User: The target is the gliding motility lipoprotein GldH from a Saprospirales bacterium: MKYYIYIAAILFVFTISSCGPNIVYEQEHDLGKSWTYDESAEFAFKIFDPNQEYDVLLTVVHNPNFSHQNFYSNITTTFPTGEVFTDPLSIELANKMGSWLSSCNSKECTLRLLLRDDVKFKDVGEYKISFDQDTREAQLEGIQSLRLSLIEIKK

The starting minibinder is: KKKPDYYYDVIVRDANGRRRVVRYAVYYDDDDDGFPYVKIVAGFLFFAAFDDDDAEAYALEER

Predicted complex (target, then binder):
């Protein structure tokens, strides 16, 4: 009798988890107290269907007392072919008026940055995307974590 | 897709020292979980190599 209760609870949890956006990759990199020049936030994912479109979402959690309105990151992509591209990006946390673009509570601010929408990955295989900070501070404090999410676009 | 509330341009340098303008679209939430979000709409070359249709995304020029 009590085993049926446990089985029903387990099945219930599984059915709830099937009702959301189709996130096919999600990983979080905890940067702790200080993000140094030599610490990379690396993400790796596999693409199976070159015609599937994705949203590529970067979620940045930062301290509410973060001392800048942005930070600079070099973003390095390694393709399944072995090709490597590095592009700099300014990740804007606040608008020109100094108000956060992120959603904050007393402990954390969360920024949602859509790096690309509706992107196809032409090469099948493993991709790597690395984030390195380049903000002219050898130890950048206040960036708590980066999360990279790939969300399938339904047809 | 919604129209952005405003655009925000930032000048960044690439590895060769050339300046690029990166354009961000800023969205304030109107009907979902209430999170504002930011989208890159031009000047970031990273994903242009995946799809020829986005080749214009890096066509923004220095002034």
């Amino acid at each position: 009798m009590k085993y049926y209760i446990y089985i029903a609870a387990i099945l219930f949890v599984f059915t709830i988890s099937s009702c959301g956006p189709n996130i096919v990759y999600e990983q979080e990199h905890d940067l702790g107290k200080s993000w140094t020049y030599d610490e990379s936030a690396e993400f790796a994912f596999k693409i199976f269907d070159p015609n599937q479109e994705y949203d590529v979402l970067l979620t940045v959690v930062h301290n509410p007392n973060f001392s800048h309105q942005n930070f600079y990151s070099n973003i390095t992509t390694t393709f399944p072919t072995g090709e490597v591209f590095t592009d700099p990006l300014s990740i804007e946390l606040a608008n020109k008026m100094g108000s956060w673009l992120s959603s904050c509570n007393s402990k954390e601010c969360t920024l949602r940055l859509l790096l690309r929408d509706d992107v196809k990955f032409k090469d099948v295989g493993e991709y790597k995307i690395s984030f390195d900070q380049d903000t002219r501070e050898a130890q950048l404090e206040g960036i708590q974590s980066l999360r990279l999410s790939l969300i399938e676009i339904k047809k | 897709k919604k129209k952005p509330d405003y655009y925000y341009d930032v000048i960044v340098r690439d590895a060769n020292g050339r300046r690029r303008v990166v354009r961000y679209a800023v969205y304030y939430d109107d009907d979902d979980d209430g999170f504002p979000y930011v989208k890159i709409v031009a000047g970031f070359l990273f994903f242009a190599a995946f799809d020829d249709d986005d080749a214009e995304a890096y066509a923004l020029e220095e002034r």

Expert: Every structure and outcome here comes from computational prediction, and none has been confirmed by experiment.

User: What happens with F47->G and A55->D in the binder?

Expert: The pair is predicted to be tolerated, with no real change, so the starting design remains the current lead. Binder loop residue F47 rests against target V56 and R116, whereas glycine only grazes target F85 and D87. New contacts from binder V12 and V22 to target L89 may offset the lost ring. Binder D55 just brushes target R116.

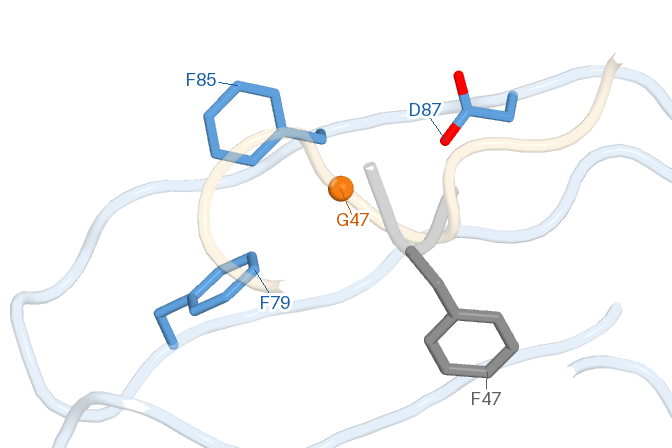
F47->G near target F79, F85 and D87, with the old side chain gray, the new residue orange and target residues blue. Here and below, any dashes link polar atoms that lie close in one sampled model; a bond that most other predictions lack is treated as absent in the text.

User: What about Y6->P, Y24->D and F47->V?

Expert: This variant is predicted to be severely damaging, and no reliable complex emerges. Binder Y24, on strand 2, normally hydrogen-bonds to the backbone of target S90 and lies against target E92, which aspartate might repel. Proline could also distort binder strand 1, and valine shrinks loop position 47, so the cause is unresolved.

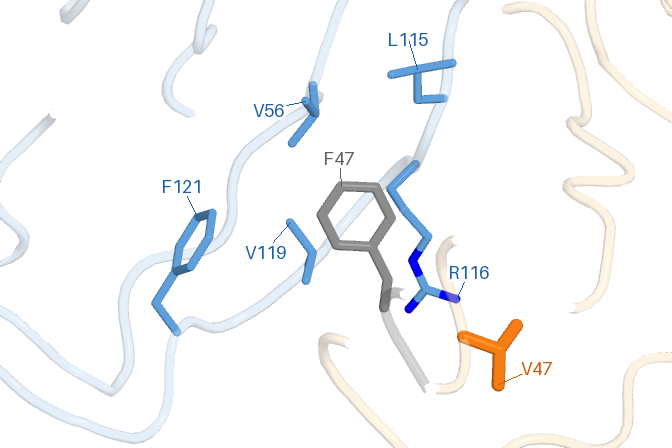
F47->V with target V56, L115, R116 and V119.

User: And F35->K alone?

Expert: It is predicted to be advantageous and becomes the current lead. Binder F35 lies in a loop against target S103, T110 and R112, while lysine finds no stable partner. The contacts don't explain the gain.

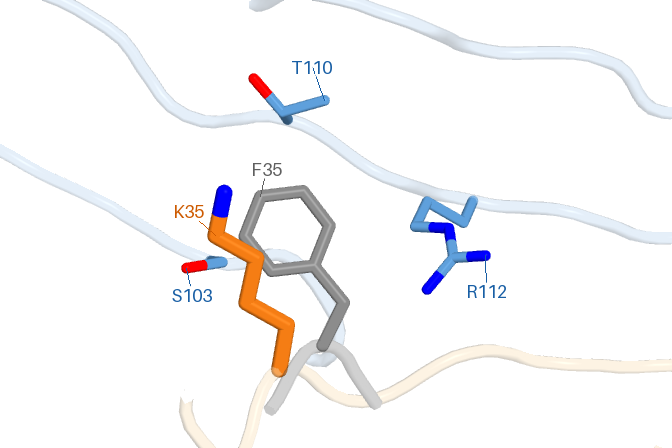
F35->K with target S103, T110 and R112.

User: How do Y24->S, I40->Y and F46->L fare?

Expert: Together they are predicted to be heavily damaging, leaving the binder's placement uncertain. Binder I40, on strand 3, nestles among target L89, L113 and L115, where tyrosine may be too bulky. Serine probably cannot reach target S90 as Y24 does, and leucine alters the loop contact with target I75 and I129.

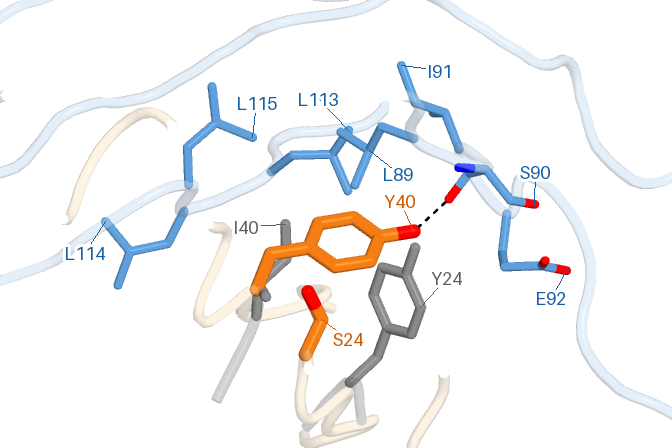
I40->Y and Y24->S with target L89, S90, E92, L113 and L115.

User: What do K39->R and G43->L do?

Expert: They are predicted to be very damaging, with no trustworthy binding arrangement. Binder K39 touches target L114 and forms a salt bridge with target D117, which arginine could in principle retain. Binder G43 has no lasting target contact, but leucine there might crowd strand 3.

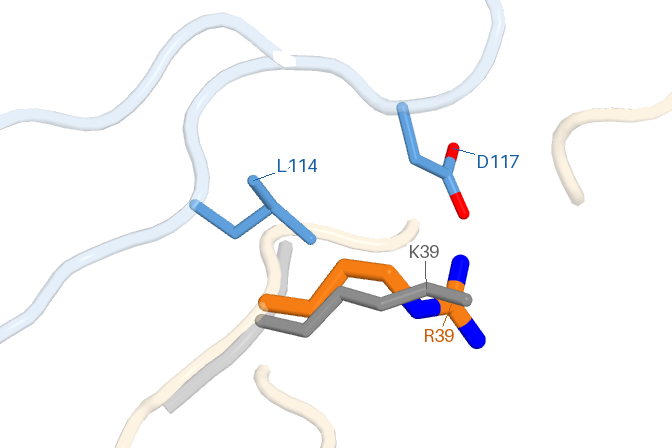
K39->R with target L114 and D117.

User: And K1->Y with F50->Y?

Expert: The predicted effect is again severely damaging, without a dependable complex. Binder F50, on strand 4, sits among target F79, F121 and Y127, where an added hydroxyl may be hard to accommodate. Binder K1 has no regular partner in the current lead, though its swap could still contribute.

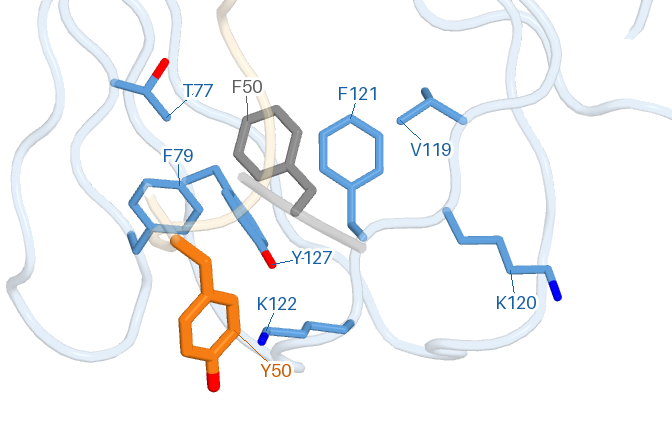
F50->Y with target F79, F121 and Y127.

User: What comes of V10->R and F46->M?

Expert: This pair is predicted to be advantageous, and both swaps enter the current lead. On binder strand 1, V10 merely touches target E92, while arginine adds a salt bridge. Methionine trades F46's contacts with target I75 and I129 for lighter ones extending to target T77, F85 and D87. The charge pairing is a plausible cause, but neither swap is isolated.

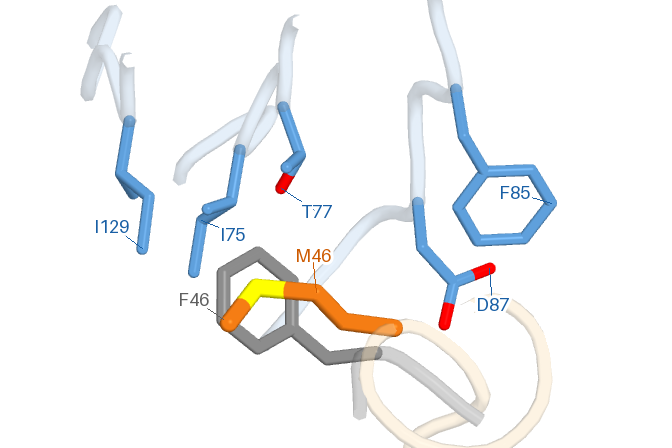
F46->M with target I75, T77, F85, D87 and I129.

User: How about P36->V, Y37->T and K39->I?

Expert: These are predicted to be strongly damaging, and the binder finds no convincing position. Isoleucine cannot keep K39's salt bridge to target D117, and threonine lacks the ring that Y37 lays against target R112. Binder P36 makes only faint contact but may shape the loop entering strand 3.

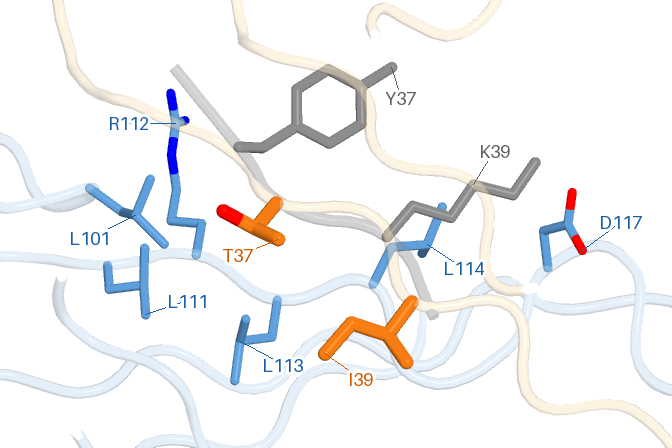
K39->I and Y37->T with target R112, L114 and D117.

User: What about F47->Y and A49->Q?

Expert: The combination is predicted to be damaging. Binder position 47 leaves target V56, L115, R116 and V119, position 49 leaves target F85, and both new side chains meet target F79 instead. Their added polarity may suit this largely hydrophobic area poorly.

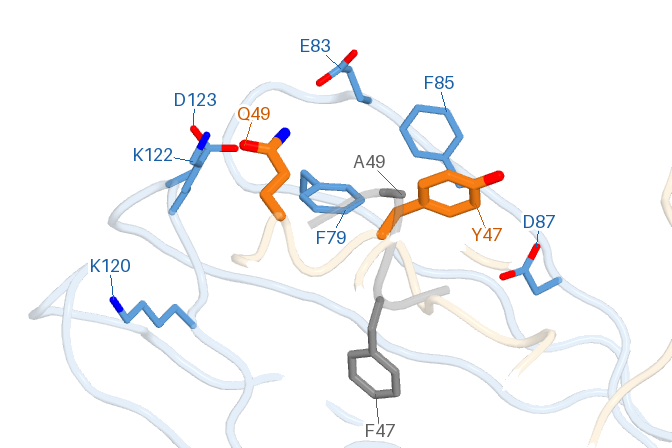
F47->Y and A49->Q with target F79, F85 and D87.

User: And Y8->F with D52->N?

Expert: They are predicted to be tolerated, making no appreciable difference, and are not kept. On binder strand 1, phenylalanine gives up Y8's hydrogen bond to target E92 and its contact with target K96, but still touches E92 and reaches target L101. Binder loop residue 52 loses only a glancing contact with target K122.

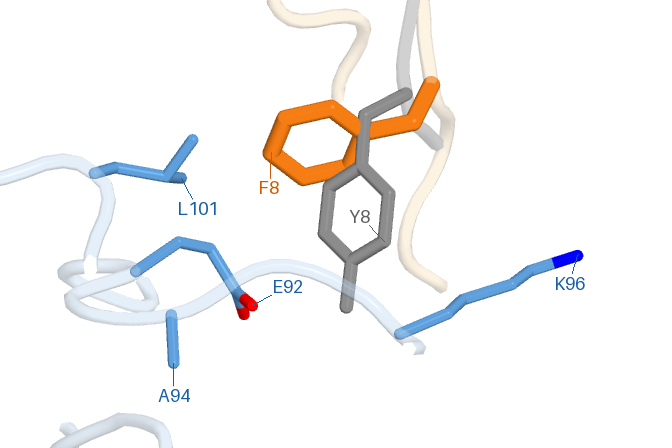
Y8->F with target E92, K96 and L101.

User: What happens with D29->K, F47->G and D52->N?

Expert: This variant is predicted to be advantageous and takes over as the current lead. The binder shifts, and G47 exchanges the ring's contacts for a backbone hydrogen bond to target D87. Binder N52 hydrogen-bonds to target D117, which aspartate would tend to repel, and binder F50 now meets target R116. Binder position 29 has no steady contact before or after. The swaps at 47 and 52 each appeared in a neutral variant, so the benefit may depend on the combination.

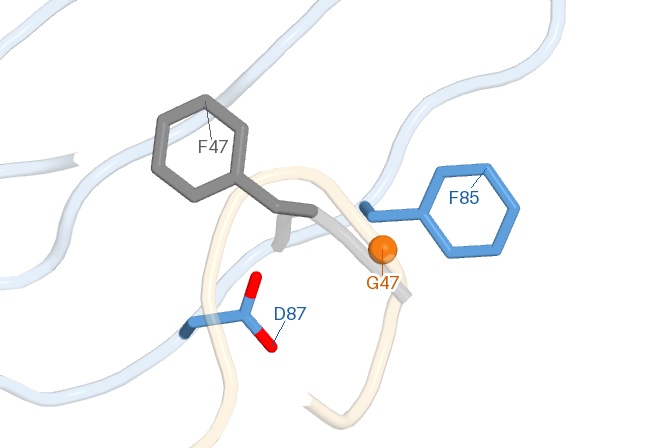
F47->G with target F85 and D87.

User: How do Y24->F and Y37->Q turn out?

Expert: They are predicted to be badly damaging. Without its hydroxyl, binder residue 24 loses the hydrogen bond to target S90 and moves from target E92 to L89. Binder Q37 only skims target R112, and binder D33 loses its salt bridge to that arginine. Either swap could be responsible.

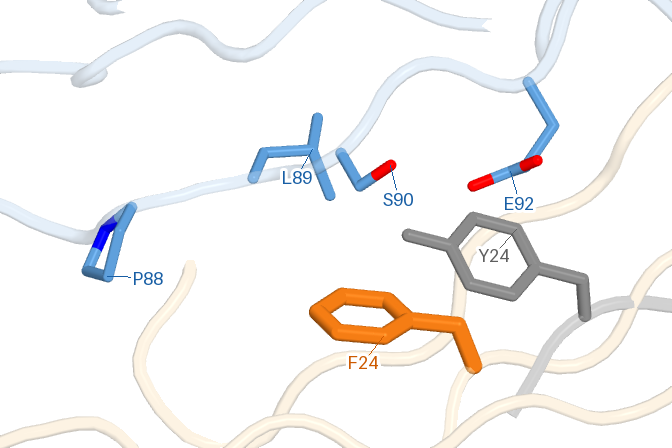
Y24->F with target L89, S90 and E92.

User: What about Y8->F with K39->R?

Expert: The pair is predicted to be advantageous, and the current lead adopts both. Binder Y8 has already lost its hydrogen bond, so phenylalanine simply preserves the contact with target E92. Binder R39 keeps the target L114 contact and D117 salt bridge, while binder K1 gains salt bridges to target D117 and D118, perhaps explaining the benefit. This suggests G43->L was the trouble in the earlier arginine variant, though the background differs.

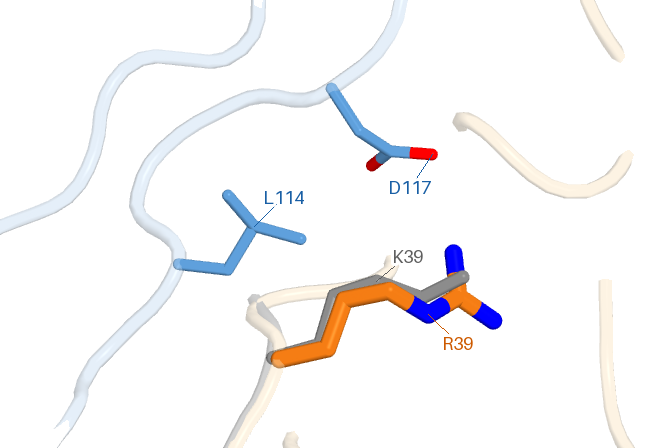
K39->R with target L114 and D117.

User: And Y6->N with F50->W?

Expert: That combination is predicted to be damaging. Binder residue 50 moves from target R116 to F121, while binder N52 and L60 lose contact with target D117 and V119, respectively. The larger ring may displace its neighbors, although asparagine also removes Y6's light touch on target N95 and L101.

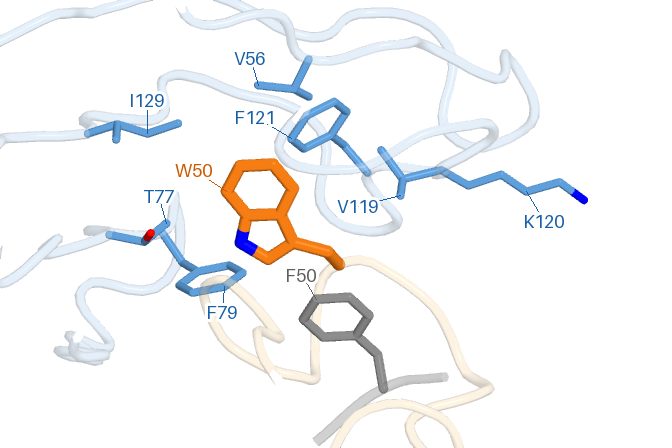
F50->W with target F79, V119 and F121.

User: What do D30->N and F50->L do?

Expert: They are predicted to be severely damaging. Binder L50 leaves target R116 for F79, V119 and F121, and binder loop residue 30 loses a faint contact with target R112. The binder shifts and its K1 salt bridges disappear, so the new hydrophobic contacts apparently fail to compensate.

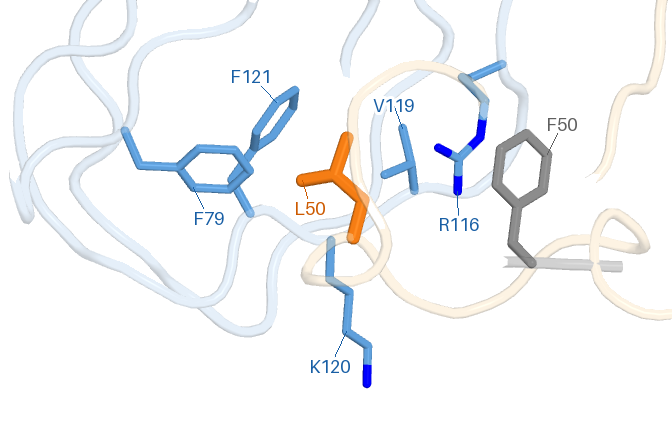
F50->L with target F79, R116, V119 and F121.

User: How about Y37->W and R63->A?

Expert: The prediction is that they are damaging. Binder W37 keeps the contact with target R112 and adds L114, but alanine removes the binder's C-terminal contact with target F85. Binder V12, L45 and M46 also lose contacts while F44 gains others, leaving the cause unclear.

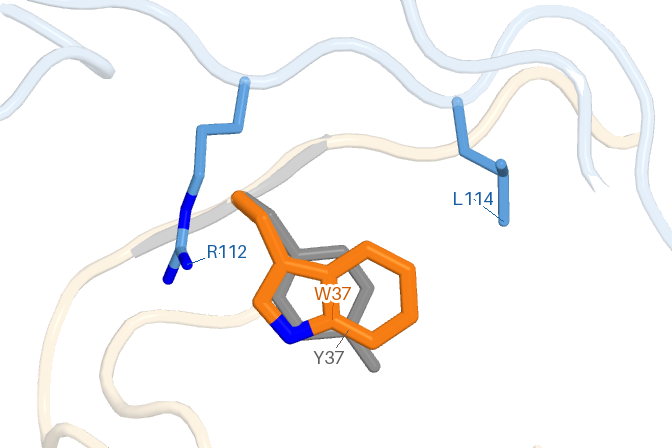
Y37->W with target R112 and L114.

User: And V38->E with N52->D?

Expert: These are predicted to be highly damaging, and no credible complex forms. Binder V38 sits against target L101 and L113 while its backbone pairs with target R112 and L114. Glutamate would probably bury a charge there, and aspartate at 52 puts a like charge beside target D117.

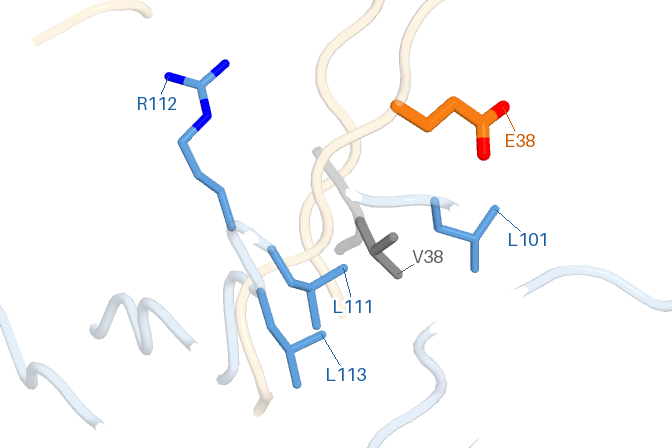
V38->E with target L101, R112 and L113.

User: What about R13->A and Y24->R?

Expert: This variant is predicted to be very damaging, with no reliable placement. Binder R13, on strand 1, only grazes target P88, so losing Y24's ring and hydrogen bond to target S90 seems the likelier cause. Arginine's potential attraction to target E92 does not rescue the variant.

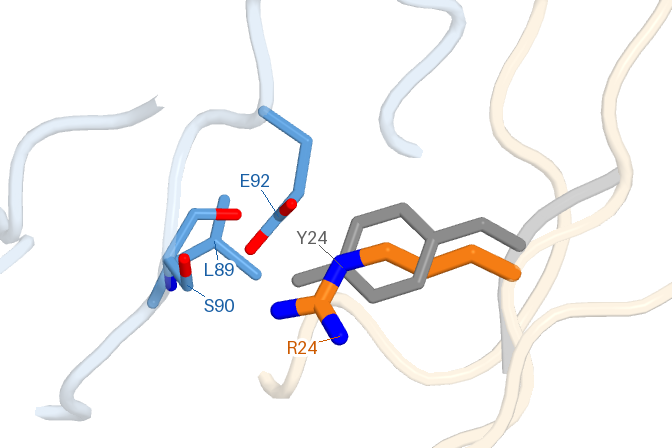
Y24->R with target L89, S90 and E92.

User: And R39->H alone?

Expert: It is predicted to be severely damaging. Histidine still touches target L114 and hydrogen-bonds to target D117, but the salt bridge is gone, as are those from binder K1. This acidic spot appears to need a long, positively charged side chain.

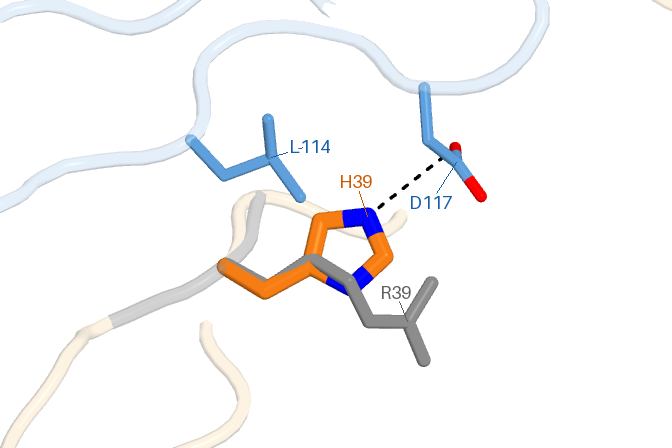
R39->H with target L114 and D117.

User: Which design comes out best, and what does this target want?

Expert: The best carries Y8->F, V10->R, D29->K, F35->K, K39->R, F46->M, F47->G and D52->N. It is predicted to be far better than the start, with a confidently modelled interface.

Its sequence is: KKKPDYYFDRIVRDANGRRRVVRYAVYYKDDDDGKPYVRIVAGFLMGAAFDNDDAEAYALEER

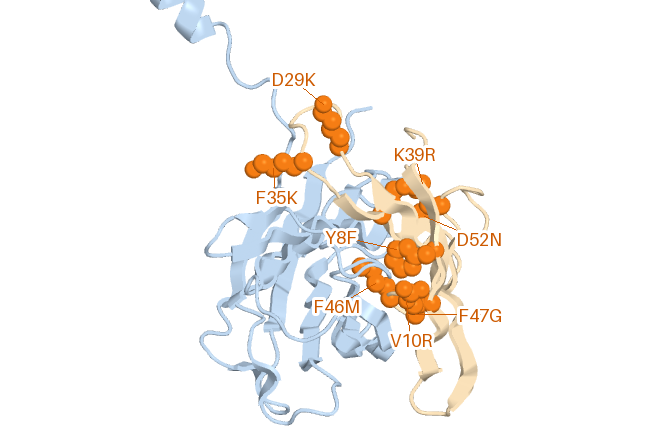
The final complex, with the target pale blue, the binder pale orange and changed side chains as orange spheres.

The predictions favor a binder strand that pairs with the backbone of target R112 and L114, with hydrophobic V38 and I40 against target L89, L101, L113 and L115. They favor positive charge facing the target's acids: binder R10 at E92, and binder R39 and K1 around D117 and D118. Binder N52 supplies a neutral hydrogen-bond donor to target D117, and the backbone of binder M46 and G47 meets target D87.

They also favor keeping binder Y24 at target S90, binder Y37 at target R112 and binder F50 at target R116. Every variant replacing these fares worse, though always with other swaps present. Charge at binder 38 and extra bulk at 40 or 43 look risky, with the same caveat. The clearest single-swap lessons are to prefer lysine over phenylalanine at binder 35 and to avoid histidine at 39.